The target is UDP-4-amino-4,6-dideoxy-N-acetyl-beta-L-altrosamine N-acetyltransferase from Synergistota.

Target sequence: MNRKVIFKDLTEVPALAPLILKWRNSPEVRAQMLRQHLISEEEHARWLETVSKAGASTFVRVAFWGDRPFGVVNLSDVDRAFSCALWGLYIGEPDLRGRGLGKALLAHLLFWGFEELSLYRLYASVLEKNTAAQVLYGKAGFRDEGVWKGHVLTERGRQDLLWVGMTAPEWPRYREKAKNWLL

Starting minibinder sequence: SFFSFFSGGGLTPEERARRRRLLRNILKDIYTPENRASLVKILAERGIELPPDATFEEAIRIVEENLDSMDDDDVFDVMEALAGLANLNQ

The predicted pose of the binder on its target:
């Protein structure tokens, strides 16, 4: 990375909420999501309320490249009793895909979950057809944990849903690689 | 372990099947006349020779055979480069 990537909690940048809706409704982002329907303004407003309330179990950070917001990382279903979270990420700005910025998003997420929050386990799902994400997650050290056959219904038919995970004892092995992705 | 999913030999049958499926999904998007030069270049830079008349199925077999002899870093490099081509070309 030649330019610094920084992260702000969505609650610190509420003016970006319309941009997040625009990103989520773009064809490229929708194609990689579990739920691919167009999101209404009402549905988006309910989601924003969920992430802003006291005791929320979903946390959203917006990634900036310089002054430009470009993507999202999130931790969801954060469970303090089991010390785990589901995670997600995407690049919303089309011209910034394919430039290595996905690595910066994933690296931040790993430090956020394992080091800021001291979680024991991070896990996610990925569509069978989302090959770029599968490769990225593998490079970061995520293990395959299962397949839900035909689980996702898309406009192009059913896709398998793949599951990946990493635990805190595994994280140190990949930490230096992830740190280099942020710098 | 997940490391063996992307690394060369020593994979379980299930891990090998998953790697083949991932490779097939990547290649089907880029195994086209317009991508041929880029695909051949990416593979050749990584020590993988793709015959000019290779079919799609032959290309999968050739890439897999070469991945079996590579260390983890080289396997990840190949897979990342191929997935990157899929994302750049329509």
């Amino acid at each position: 990375m030649n330019r610094k990537v920084i992260f702000k909690d969505l609650t610190e940048v509420p003016a970006l909420a319309p941009l997040i809706l625009k990103w989520r409704n773009s064809p490229e982002v929708r194609a990689q999501m579990l739920r691919q329907h167009l999101i209404s303004e009402e549905e988006h407003a309910r989601w924003l309320e969920t992430v802003s309330k006291a005791g929320a179990s979903t946390f959203v950070r917006v990634a900036f490249w310089g002054d430009r917001p470009f993507g999202v990382v999130n931790l969801s279903d954060v469970d303090r009793a089991f010390s785990c979270a589901l995670w997600g990420l995407y690049i919303g700005e089309p011209d910034l895909r394919g430039r290595g910025l996905g690595k910066a998003l994933l690296a931040h997420l790993l430090f956020w979950g394992f080091e800021e929050l001291s979680l024991y386990r991070l896990y996610a799902s990925v569509l069978e057809k989302n090959t770029a994400a599968q490769v990225l997650y593998g490079k970061a050290g995520f293990r395959d944990e299962g397949v839900w056959k035909g689980h996702v219904l898309t406009e192009r038919g059913r896709q398998d849903l793949l599951w990946v995970g990493m635990t805190a004892p595994e994280w140190p092995r990949y930490r230096e690689k992830a740190k280099n992705w942020l710098l | 372990s997940f490391f063996s999913f992307f690394s060369g030999g020593g994979l379980t049958p299930e891990e090998r099947a998953r790697r083949r499926r991932l490779l097939r999904n990547i290649l089907k998007d880029i195994y086209t006349p317009e991508n041929r030069a880029s695909l051949v270049k990416i593979l050749a830079e990584r020590g993988i020779e793709l015959p000019p008349d290779a079919t799609f199925e032959e290309a999968i077999r050739i890439v897999e055979e070469n991945l079996d002899s590579m260390d983890d870093d080289d396997v990840f490099d190949v897979m990342e480069a191929l997935a990157g081509l899929a994302n750049l070309n329509q």

All structures and binding changes come from a computational model that assesses predicted interfaces; none is measured.

## Design 1: F2N

F2N is predicted to leave binding unchanged from the template, meaning the best design so far, here the starting sequence. In helix 1 of the binder, Phe2 rests against target Asp144, whereas asparagine lies against neighbouring Arg143. The aromatic ring appears dispensable, and the edit is not kept.

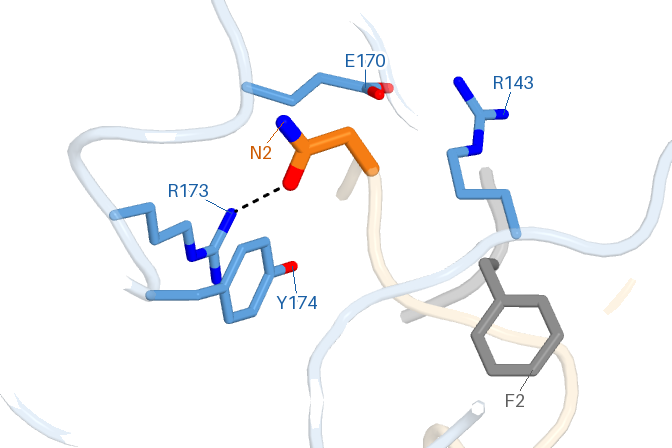
F2N near target Arg143, Glu170, Arg173 and Tyr174, with the old binder overlaid on the new pose, the old side chain gray, the new one orange and target residues blue. Only one of the repeated predictions is pictured each time, with dashes for its possible hydrogen bonds; the discussion ignores those that don't recur across predictions.

## Design 2: R21F and L22M

Modelling suggests that with R21F and L22M the binder loses much of its affinity. In the template's helix 2, Arg21 grazes target Glu128, and Leu22 sits against target Thr131 and Gln134. The edited binder cannot be placed reliably, so contacts cannot show whether the lost charge or the reshaped hydrophobic side chain matters more. Both edits are dropped.

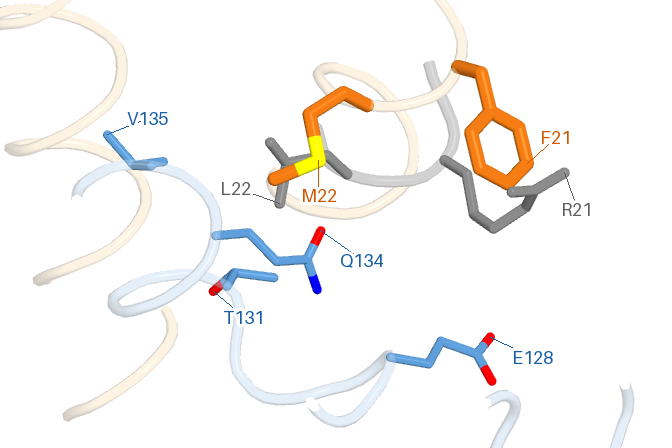
R21F and L22M beside target Glu128, Thr131, Gln134 and Val135.

## Design 3: K28E and A83W

Versus the template, the design with K28E and A83W is probably a far weaker binder. Before the edits, binder Lys28 lies near the like-charged target Lys129, and Ala83 in binder helix 5 brushes target Ala132 and Val135. No dependable pose emerges afterwards. Tryptophan may be too bulky for this spot, although its effect is not isolated. The template stands.

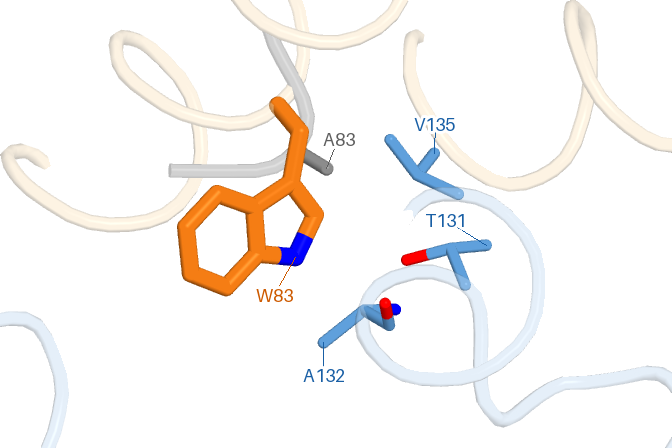
A83W beside target Thr131, Ala132 and Val135.

## Design 4: I42L

I42L leaves predicted affinity about where it is. Neither side chain at this helix 3 position makes lasting contact with the target. Binder Phe2 loses its contact with target Asp144 at no apparent cost. The edit is not retained.

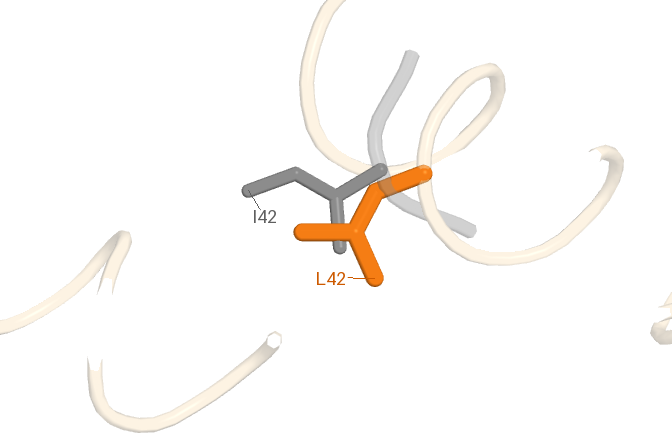
I42L, with no target residue near enough to draw.

## Design 5: E80K

The computed interface with E80K is likely far worse than the template's. Binder Glu80 forms salt bridges with target Lys103 and Lys139, while the lysine variant has no well-defined pose. Replacing attraction to two lysines with repulsion plausibly explains the loss, and Glu80 stays.

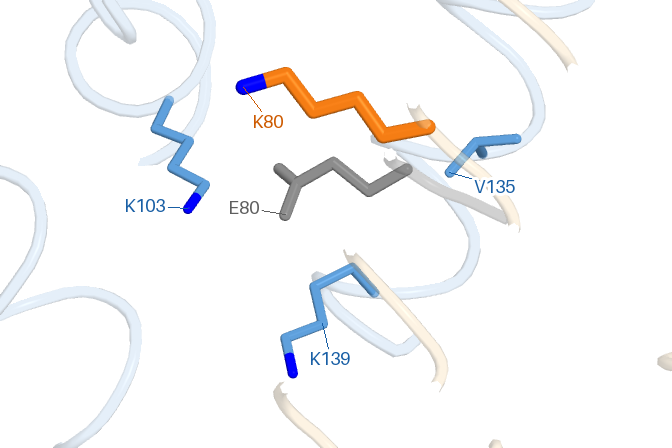
E80K beside target Lys103, Val135 and Lys139.

## Design 6: F6M

F6M is predicted to make little difference to binding. Neither phenylalanine nor methionine engages the target consistently from this helix 1 position, so there seems little to gain or lose. The template is unchanged.

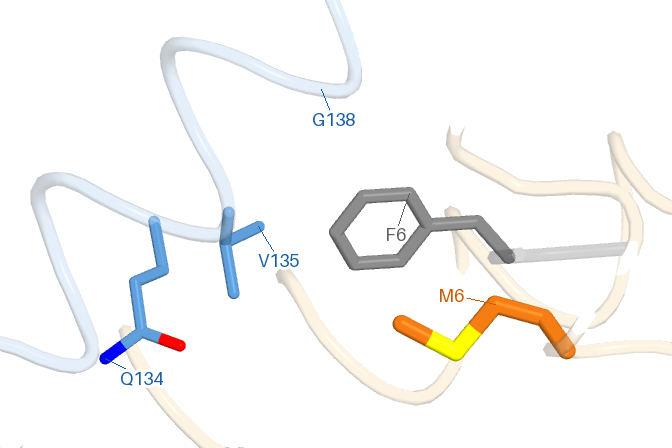
F6M with target Gln134, Val135 and Gly138.

## Design 7: A83V

Modelling suggests that the binder gains affinity with A83V. Alanine only skims target Ala132 and Val135, whereas valine settles against Ala132. Its two extra methyl groups probably fill a small nonpolar space that tryptophan would overcrowd. Binder Phe2 again loses contact with target Asp144. This design becomes the template.

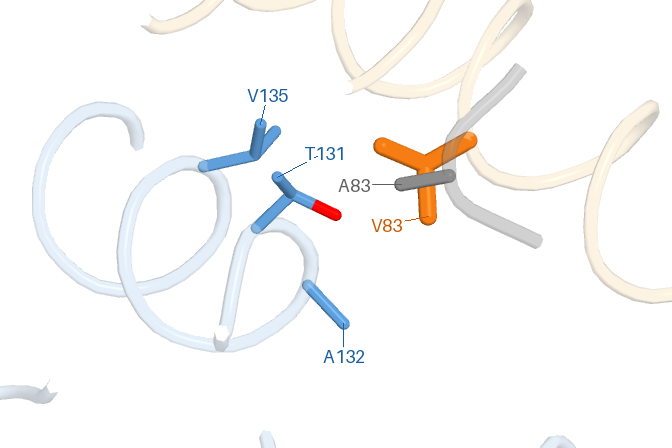
A83V beside target Thr131, Ala132 and Val135.

## Design 8: N25G and V83D

Against the new template, N25G with V83D is expected to give a much weaker binder. Binder Asn25 lightly touches target Glu128, Lys129 and Thr131; glycine keeps only the last. Binder Asp83 trades valine's packing against target Ala132 for contact and a hydrogen bond with Thr131. Binder Arg21 also loses salt bridges to target Glu128 and Asp160. A charge in a nonpolar site and a helix-loosening glycine could both contribute, and neither edit is kept.

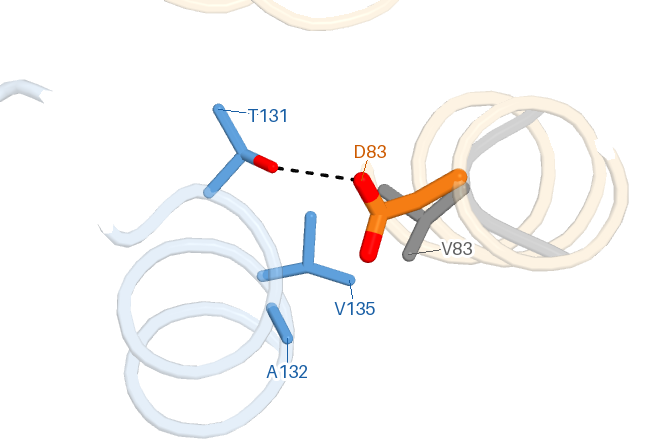
V83D beside target Thr131, Ala132 and Val135.

## Design 9: F2R and K28E

Together, F2R and K28E improve predicted affinity. Binder position 2 has no stable target contact before or after, while Glu28 replaces a like-charge approach to target Lys129 with a salt bridge. Binder Phe5 also gains contact with target Arg143, and binder Asn25 a hydrogen bond to the backbone of target Glu128. The charge reversal is the more evident explanation, but neither edit is tested alone. Both enter the template.

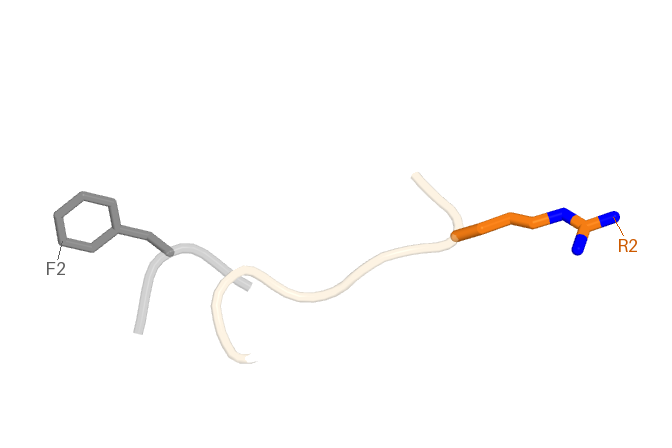
F2R, with the old binder overlaid on the new pose and no target residue near enough to draw.

## Design 10: M79S

With M79S, the modelled interface is likely much poorer than the template's. Both methionine and serine touch target Val135, but the short, polar serine presumably covers far less of its hydrophobic surface. The contact between binder Phe5 and target Arg143 also disappears. Met79 stays in the binder.

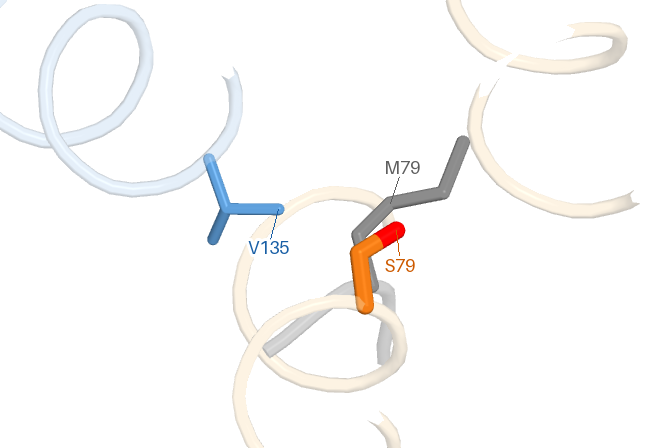
M79S beside target Val135.

## Design 11: F76W

F76W is predicted to enhance binding. Binder Phe76 lies against target Gly138 and Lys139. Tryptophan keeps both contacts, reaches target Val135 and forms a hydrogen bond to the Gly138 backbone. Glycine leaves room for a broad ring, and the indole supplies a donor that phenylalanine lacks, which probably explains the gain. The edit is carried forward.

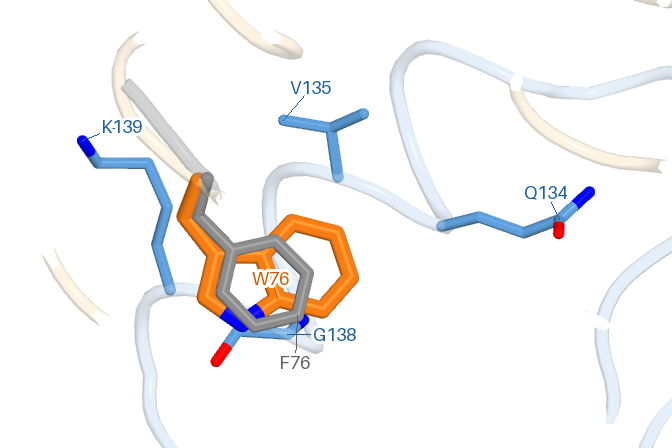
F76W beside target Gln134, Val135, Gly138 and Lys139.

## Design 12: N87E and L88A

Modelling indicates that the binder gains affinity with N87E and L88A. Neither original residue holds a target contact. Afterwards, binder Glu87 just reaches target Gly98 and Ala132, while binder Ala88 remains unengaged. These marginal contacts do not explain the improvement. Both edits join the template.

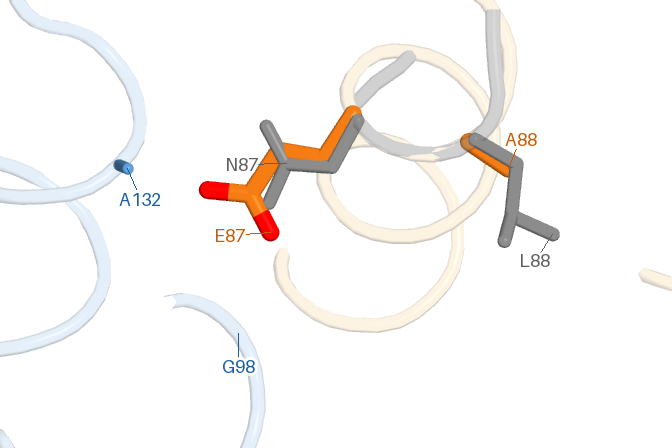
N87E and L88A with target Gly98 and Ala132.

## Design 13: R21Y and E80R

Relative to the template, R21Y with E80R is predicted to give a far weaker binder. Binder Tyr21 makes hydrogen bonds to target Glu128 and Asp160 where arginine makes salt bridges. Binder Arg80 rests against target Val135, giving up glutamate's bridges to target Lys103 and Lys139. The binder also loses Trp76's hydrogen bond and Asp77's bridge to target Lys139. Poorer charge pairing is the likely cause, consistent with E80K, though each edit's share is unknown. Both are discarded.

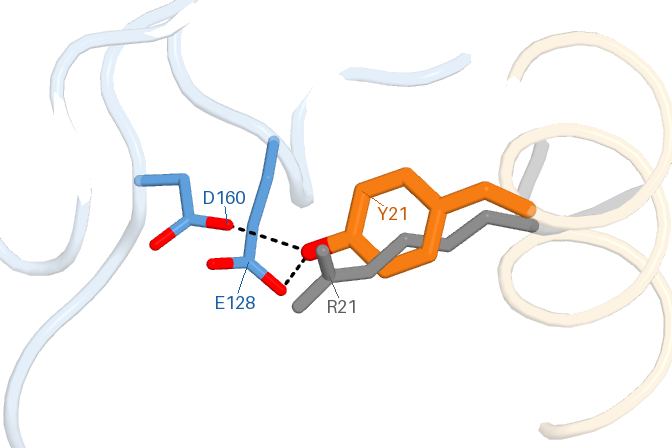
R21Y beside target Glu128 and Asp160.

## Design 14: L22T and I26L

L22T and I26L together weaken computed affinity. Both binder positions still touch target Thr131, but Thr22 exchanges leucine's packing against target Gln134 for a hydrogen bond, and binder Val83 loses contact with Thr131. The polar bond may not compensate for looser hydrophobic packing, to which either edit could contribute. The template stands.

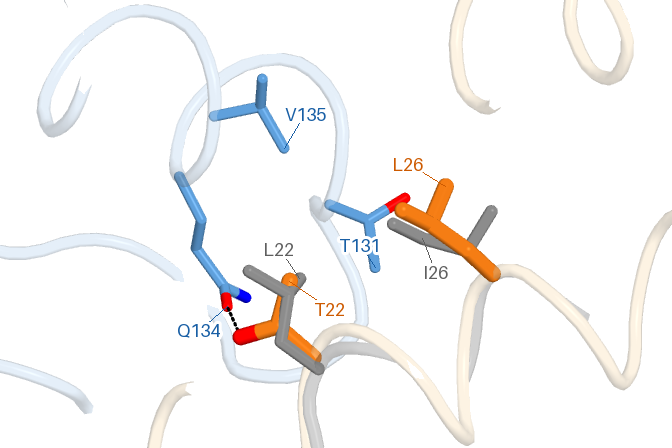
L22T and I26L beside target Thr131, Gln134 and Val135.

## Design 15: R21K and T55S

The predicted interface with R21K and T55S is likely on a par with the template's. Lysine preserves arginine's salt bridges to target Glu128 and Asp160, suggesting that positive charge matters more here than shape. Binder position 55, in a loop, has no persistent target contact either way. Neither edit is adopted.

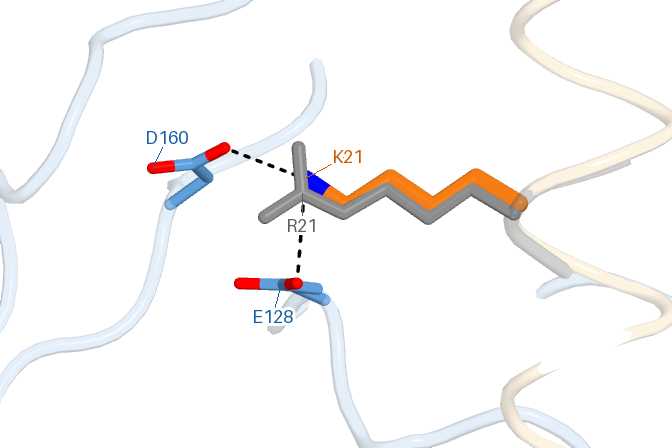
R21K beside target Glu128 and Asp160.

## Final design

Design 12 is the best overall, carrying F2R, K28E, F76W, A83V, N87E and L88A. It is predicted to bind far better than the starting design, with a confidently modelled interface.

Final sequence: SRFSFFSGGGLTPEERARRRRLLRNILEDIYTPENRASLVKILAERGIELPPDATFEEAIRIVEENLDSMDDDDVWDVMEALVGLAEANQ

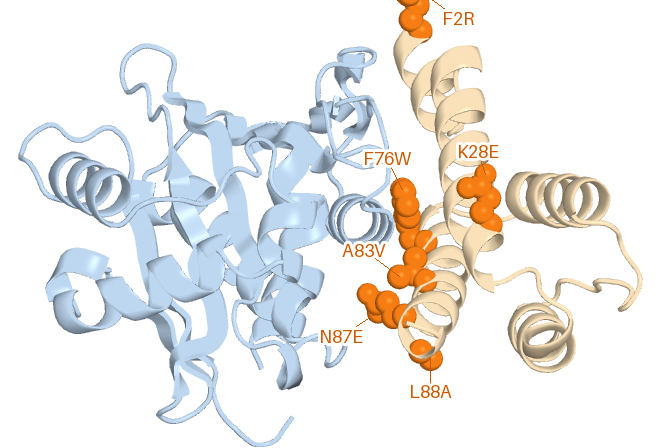
The whole final complex, with the target pale blue, the binder pale orange and side chains that differ from the start as orange spheres.

## What the target wants from a binder

The predictions favor hydrophobic packing by binder helices 2 and 5 against the target's helical stretch from Thr131 to Lys139. On the binder, this means tryptophan at 76 for breadth and a hydrogen bond to the target backbone, a long nonpolar side chain at 79 and a compact one such as valine at 83. Leu22 and Ile26 complete the patch, although neither is edited alone.

Around it, the predictions favor complementary charges: an acid at binder position 80 for target Lys103 and Lys139, arginine or lysine at 21 for target Glu128 and Asp160, and probably an acid at 28 for target Lys129. Further modelled salt bridges, untested by edits, join binder Glu15 and Asp72 to target Arg143, and binder Arg18, Asp73 and Asp77 to target Asp144, Lys177 and Lys139, respectively.

Single edits at binder positions 2, 6 and 42 change little. The predictions argue most directly against a positive charge at 80 and a small polar residue at 79. On the weaker evidence of paired edits, they also disfavor aromatics at 21, glycine at 25, and bulky or acidic side chains at 83.